# Changing a nanobody against BenM

Our target was BenM, an HTH-type transcriptional regulator from Pseudomonadota.

Target sequence: MQSNFLELVKVFVEIVDAGSLTRAAENLRMHRPAVTRALQQLEHSNGVRLLQRTTRQIYLTPEGKDFYHRSKP

Starting nanobody, numbered sequentially along the chain: QVQLVESGGGLVQPGGSLRLSCAASGFTFSSSVMGWFRQDPGKEREFVAALNDPLGSTAYADSVKGRFTISRDNAKNTLYLQMNNPKPEDTAVYYCARLRRFSSRLTVSDVDYWGQGTQVTVSS

Co-folded model of the target and the binder:
Amino acid sequence: MQSNFLELVKVFVEIVDAGSLTRAAENLRMHRPAVTRALQQLEHSNGVRLLQRTTRQIYLTPEGKDFYHRSKP
Amino acid sequence: QVQLVESGGGLVQPGGSLRLSCAASGFTFSSSVMGWFRQDPGKEREFVAALNDPLGSTAYADSVKGRFTISRDNAKNTLYLQMNNPKPEDTAVYYCARLRRFSSRLTVSDVDYWGQGTQVTVSS
């Protein structure tokens, strides 16, 4: 198992809880590109898309909703 | 500049209904976690309701569950609180708030911007 998997999951959960990648980056004190890369790494390792993005908002895919509920303590 | 302007407060009879509105500007409303808090005279502000679009989830204080409904209209940049069957204990100043994050247990420490407040008085 990758040593950073739990860190990727924490970033994903924060993206959902904060409502945007930008707000998640602020809350986690991370640079925005690092938040994007963490999300992409998590999606790649699971073989699914967890989020869909438009210009103005994000929303969870069905797979993303399931993953979120399994990951939230 | 972030602005949150509440409206729709006033006097309501117990068992009636009232809808509060919050006009938002100065930020991307549709990607923000929004909520309502209220303050009784002489007490700290307390959580009422919150909404998170990506999750499609809402949270409510136990005292208002089943009576109040939070919603939003992203086209109008407006947050709503529908107050059905209000009780005298719901009398308070109601504040629109932008939150740093969504959670099932929210306090004033989670708020990064406050509105000016609107008074709701439920007659006894």
């Amino acid at each position: 198992m990758q040593s950073n998997f739990l860190e990727l999951v924490k970033v994903f959960v924060e993206i959902v809880d904060a409502g945007s990648l930008t707000r998640a980056a602020e809350n986690l004190r991370m640079h925005r590109p690092a938040v994007t890369r963490a999300l992409q790494q998590l999606e790649h390792s699971n073989g699914v898309r967890l989020l869909q993005r438009t210009t103005r908002q994000i929303y969870l895919t069905p797979e993303g909703k399931d993953f979120y509920h399994r990951s939230k303590p | 500049q972030v602005q949150l302007v509440e409206s729709g407060g006033g006097l309501v009879q117990p068992g009636g209904s009232l809808r509060l509105s919050c006009a938002a500007s100065g930020f991307t409303f549709s990607s923000s976690v929004m909520g309502w808090f209220r303050q009784d005279p002489g007490k700290e502000r307390e959580f009422v309701a919150a909404l998170n679009d990506p999750l499609g989830s809402t949270a409510y204080a136990d005292s208002v569950k089943g009576r109040f409904t939070i919603s939003r209209d992203n086209a109008k940049n407006t947050l709503y609180l529908q107050m059905n069957n209000p009780k005298p204990e719901d009398t308070a100043v109601y504040y629109c708030a932008r939150l740093r994050r969504f959670s099932s247990r929210l306090t004033v420490s989670d708020v990064d911007y406050w509105g000016q407040g609107t008074q709701v008085t439920v007659s006894s």

Every structure and outcome here came from computation, and no affinity was measured.

## 1. D53P

We began in the nanobody's CDR2 with D53P, which was a better predicted binder than the starting design. Neither residue made a steady contact with BenM, but neighboring L55 gained packing against target L60, P54 against target V16, and S31 against target Q57. Proline may have helped by shaping the loop. We kept it.

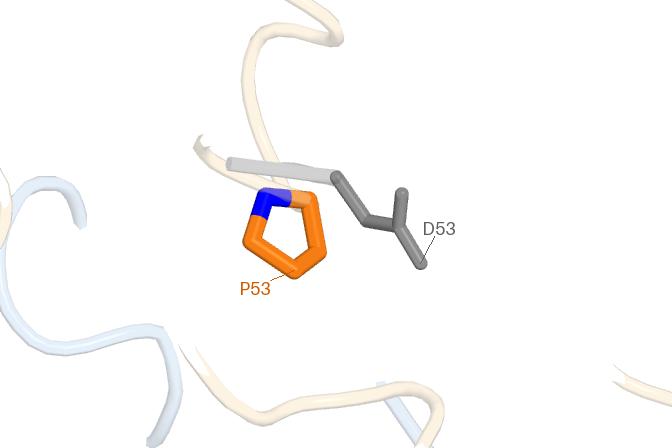
D53P, with no target residue near enough to draw; close-ups show old side chains in gray, new ones in orange and target residues in blue. Throughout, dashed lines are the polar contacts of just the one model drawn; a bond that most other predictions lack is treated as absent in the text.

## 2. P53W+L55I

P53W+L55I scored far below the best design so far. Binder L55 had rested against BenM's V16, L60 and Y68, whereas this mutant could not be placed reliably. Either CDR2 change might have been responsible.

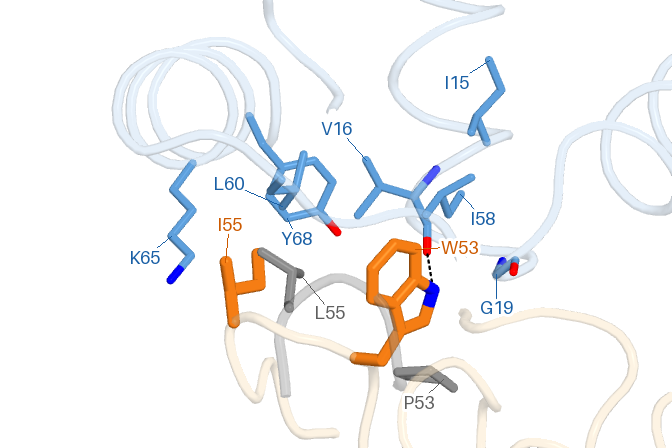
P53W+L55I beside target V16, I58, L60 and Y68.

## 3. S30V+L99Y

Pairing changes in CDR1 and CDR3, S30V+L99Y was predicted to bind far worse. Binder S30 had hydrogen-bonded to the backbone of target R56, which valine's side chain cannot do, and L99's backbone had bonded to target R23. The mutant's position was too uncertain to say what became of these contacts.

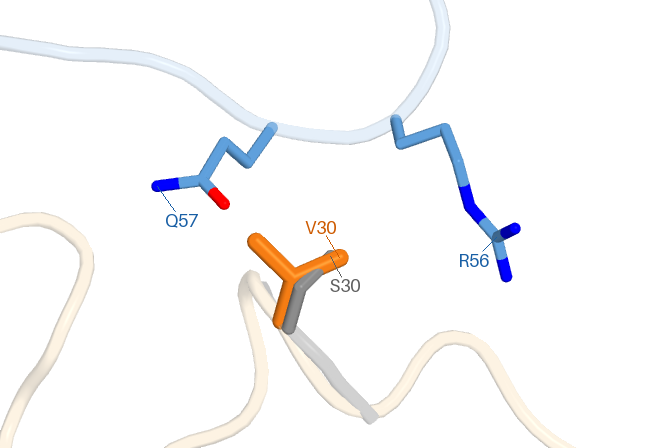
S30V, laid onto the earlier design's pose, near target R56 and Q57.

## 4. S31G+V33A

S31G+V33A was expected to reduce affinity. Both changes trimmed CDR1 side chains that had touched BenM, S31 at target Q57 and V33 at target A18. Lost packing was a plausible cause, though no dependable model of the complex emerged.

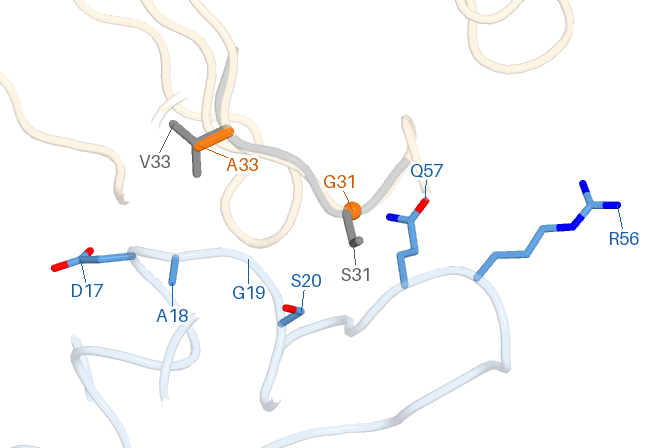
S31G+V33A near target A18, S20 and Q57.

## 5. L55V

On its own, L55V was a poorer predicted binder. Valine is hydrophobic too, but it is shorter and branches closer to the backbone. Perhaps it could not span target V16, L60 and Y68 as leucine had, although its placement was uncertain.

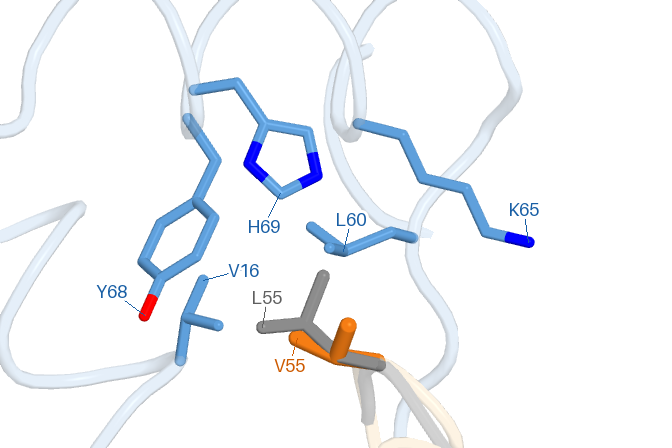
L55V beside target V16, L60 and Y68.

## 6. P54F+L55I

P54F+L55I scored far below the best design so far, which still carried only D53P. Binder P54 had sat against target V16, G19 and I58, next to L55's patch. With no trustworthy arrangement to inspect, we could not separate the aromatic ring's effect from the isoleucine's.

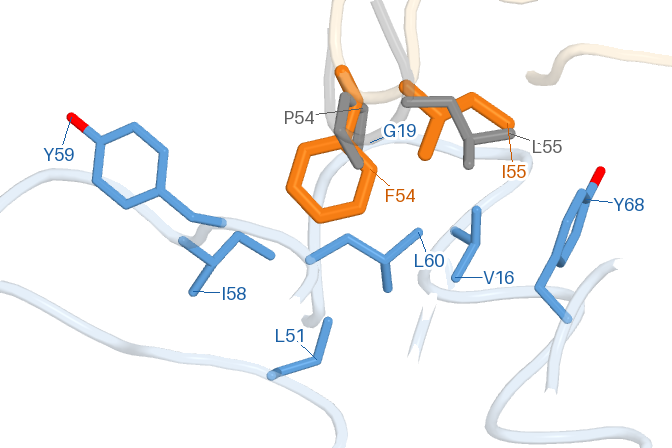
P54F+L55I among target V16, G19, I58, L60 and Y68.

## 7. S31G+P54I

S31G+P54I was expected to be a far stronger binder. Binder I54 kept proline's contacts and added target I15 and L60, suggesting a fuller fit to this hydrophobic surface. At 31, serine's packing on target Q57 gave way to a hydrogen bond from glycine's backbone to target S20.

Binder P53 also reached target G19, while R101 lost its salt bridge to target D17. The credit belonged to the pair, and we carried both changes forward.

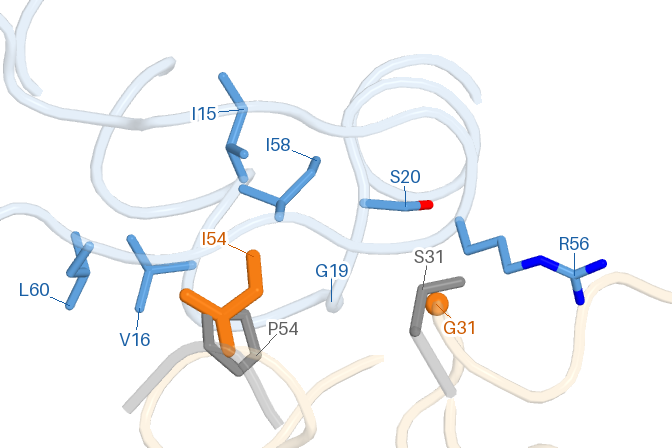
S31G+P54I with target I15, V16, G19, S20, I58 and L60.

## 8. G31D+L55V

Against that new design, G31D+L55V was predicted to bind far worse. Binder D31 lost the bond to target S20 and only grazed its surroundings, while V55 kept target Y68 but let go of V16 and L60. Binder I54's added contact with target Y59 apparently could not compensate.

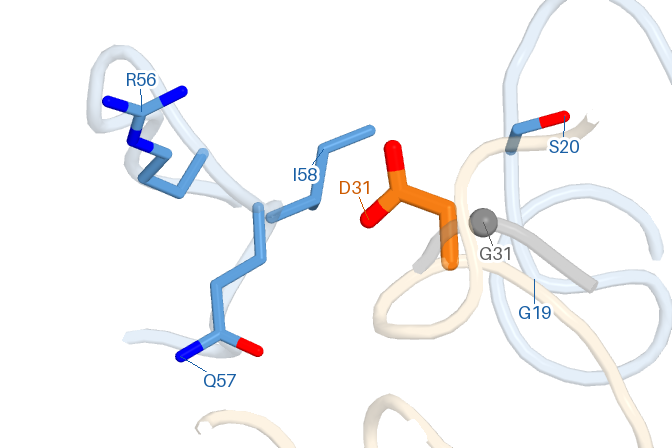
G31D near target G19, S20 and I58.

## 9. L55V+S57R

L55V+S57R was a far poorer predicted binder. In CDR2, R57 reached target H69, where serine had made no steady contact, but V55 again held only target Y68. Binder R101 regained its salt bridge, yet CDR1 lost its contacts with target A18, S20 and R56 while gaining a bond to Q57, suggesting that the nanobody had shifted.

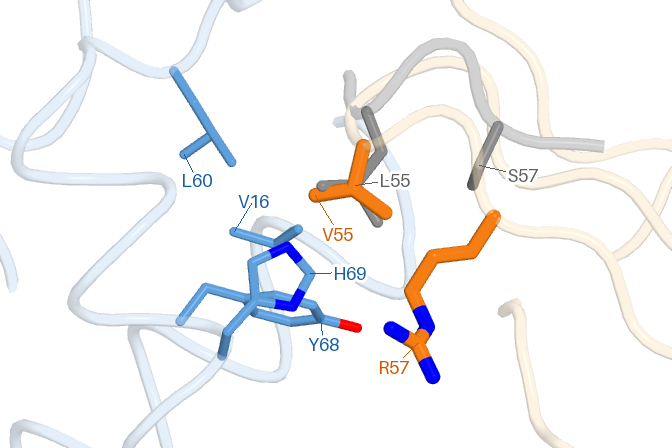
L55V+S57R beside target V16, L60, Y68 and H69.

## 10. G31D+S57R

G31D+S57R scored below the best design so far. Binder D31 leaned on target S20 without glycine's backbone bond, and R57 merely brushed target H69. Although I54 picked up target Y59, the unchanged L55 slipped off target L60, so the cost may have been spread across both loops.

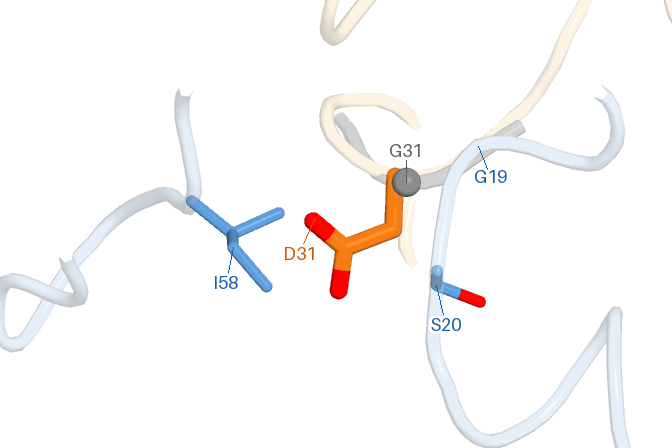
G31D beside target G19, S20 and I58.

## 11. I54L+L99I

I54L+L99I was expected to enhance affinity. Binder L54 traded target V16 for Y59 while holding I15, G19, I58 and L60, thus covering more of BenM's strand. I99 preserved the backbone bond to target R23, and binder S30 lost its bond to target R56.

Leucine's shape may have suited position 54, but neither change was tested alone. This mutant became the best design so far.

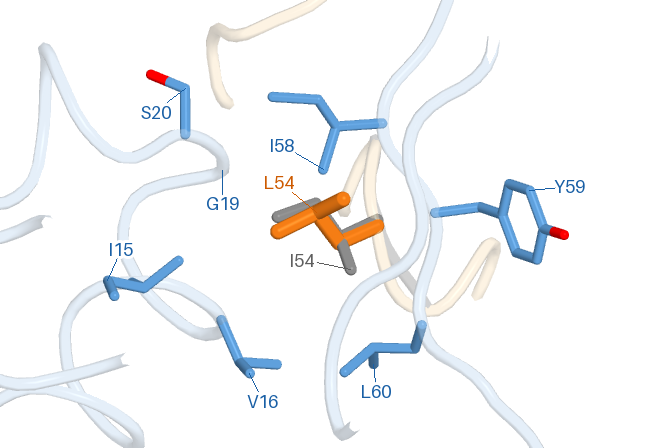
I54L among target I15, G19, I58, Y59 and L60.

## 12. G31S+F102I

G31S+F102I was expected to be a far weaker binder. In CDR3, I102 retained phenylalanine's backbone-to-backbone bond with target D17 and added packing there. Restoring serine at binder position 31 removed the bond to target S20, the clearer loss, although either change could have contributed.

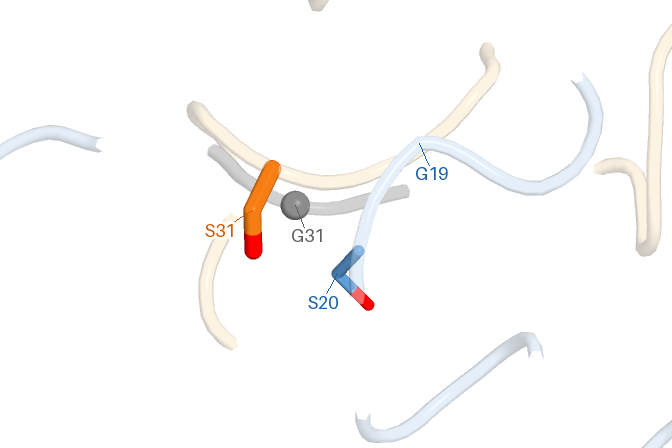
G31S next to target G19 and S20.

## 13. L54M+I99P

L54M+I99P was predicted to bind worse. Binder M54 gained target V16 and L51 but gave up I15 and Y59, while P99 kept the backbone bond to target R23. Binder S30 found new contacts, but G31 lost target S20, P53 lost target G19, and D112 approached the like-charged target E26. That rearrangement may have been the cost.

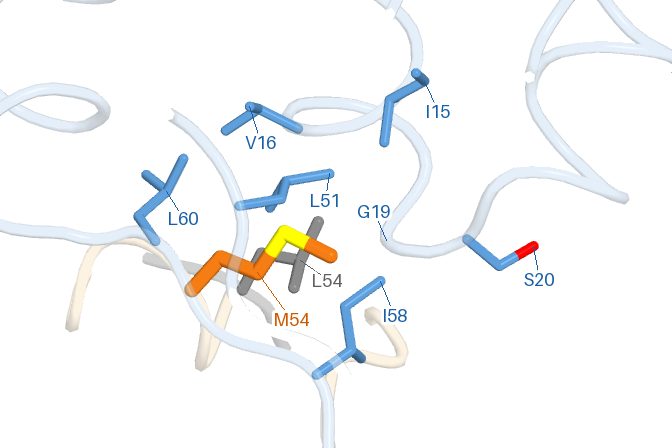
L54M among target I15, V16, L51, I58 and L60.

## 14. V33I+L55T

V33I+L55T scored far below the best design so far and yielded no reliable binding geometry. It enlarged the side chain facing target A18 and put a short, polar one where leucine had met target V16, L60 and Y68. Either could have spoiled the fit.

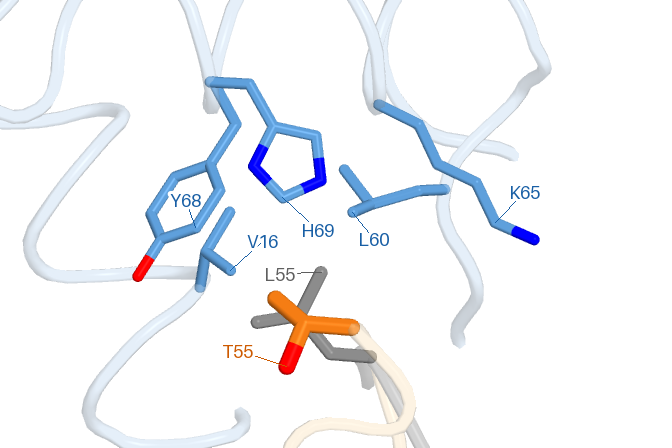
L55T near target V16, L60 and Y68.

## 15. G31T+S57R

G31T+S57R was a far poorer predicted binder. Binder R57 now hydrogen-bonded to target H69, but T31 lost the bond to target S20 and R98 stopped packing against target R23. Every replacement for G31 had broken the S20 bond, suggesting that a side chain hindered the backbone's approach.

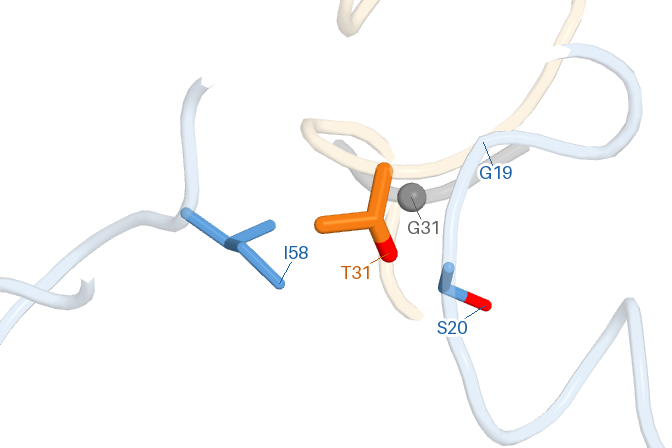
G31T beside target G19, S20 and I58.

## 16. F102R

F102R was expected to reduce affinity. Binder R102 kept the backbone bond to target D17, packed against it and hydrogen-bonded to target Y68. Its neighbor R101 even recovered the D17 salt bridge. These gains did not explain the outcome.

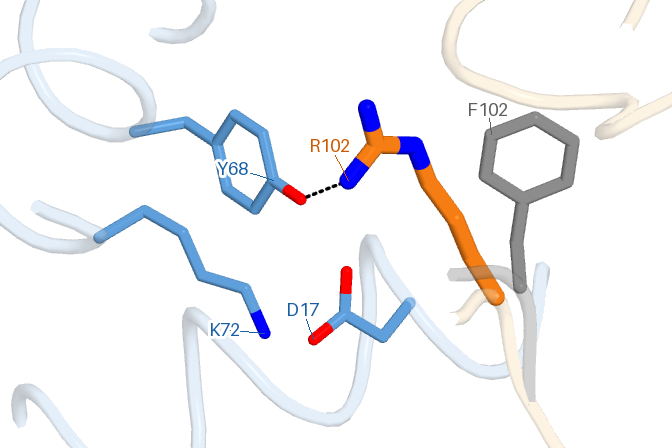
F102R with target D17, Y68 and K72.

## 17. N52H

N52H was predicted to bind far worse. Like asparagine, histidine at this CDR2 position bonded to the backbone of target V16, and it added packing there. However, binder L54 lost target I15 and Y59, so the larger ring may have nudged the loop out of place.

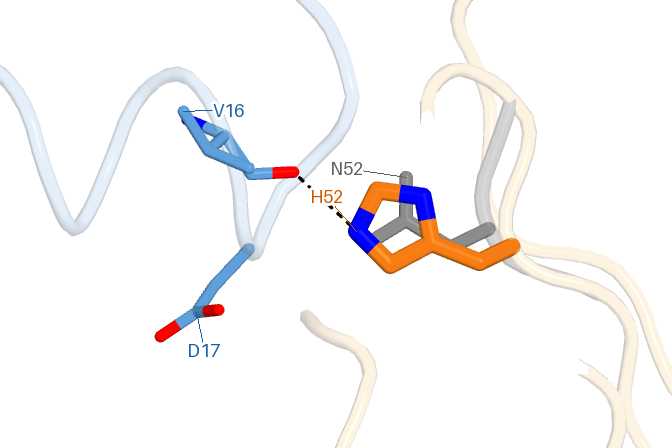
N52H beside target V16 and D17.

## What BenM wants from a binder

The best design overall came from mutant 11. It carried S31G+D53P+P54L+L99I, had a confidently modelled interface, and was predicted to bind far better than the starting nanobody.

Final sequence: QVQLVESGGGLVQPGGSLRLSCAASGFTFSGSVMGWFRQDPGKEREFVAALNPLLGSTAYADSVKGRFTISRDNAKNTLYLQMNNPKPEDTAVYYCARIRRFSSRLTVSDVDYWGQGTQVTVSS

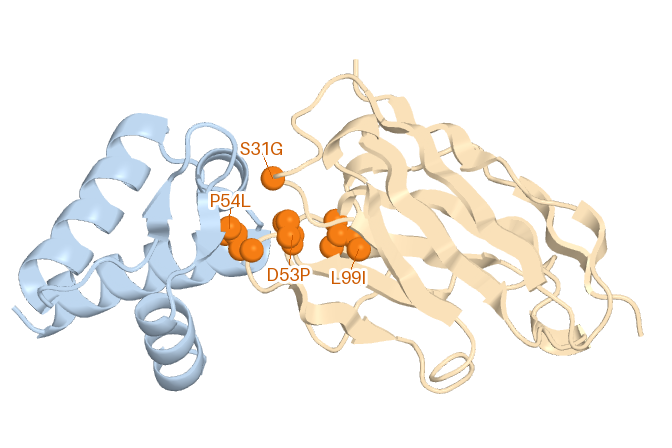
The final complex, with BenM in pale blue, the nanobody in pale orange and the changed side chains as orange spheres.

The predictions favored aliphatic packing from CDR2, with binder L54 against target I15, G19 and I58 through L60, and binder L55 against target V16, L60 and Y68. Beside them, they preferred proline at 53 and a compact asparagine at 52, bonded to target V16's backbone. In CDR1, the favored design used G31's backbone to reach target S20, and V33 to cover target A18.

CDR3 supplied polar contacts. The backbones of binder I99, R100 and F102 bonded to target R23, N27 and D17, respectively. Binder R101 and D112 formed salt bridges with target E14 and R23, though neither was varied.

The clearest things to avoid, each tested alone, were histidine at binder position 52, valine at 55 and arginine at 102. The predictions also disfavored isoleucine or threonine at 55, replacements for G31 or V33, and arginine at 57, but only in paired changes. Above all, they favored preserving the leucine packing and backbone bonds over reaching for extra contacts.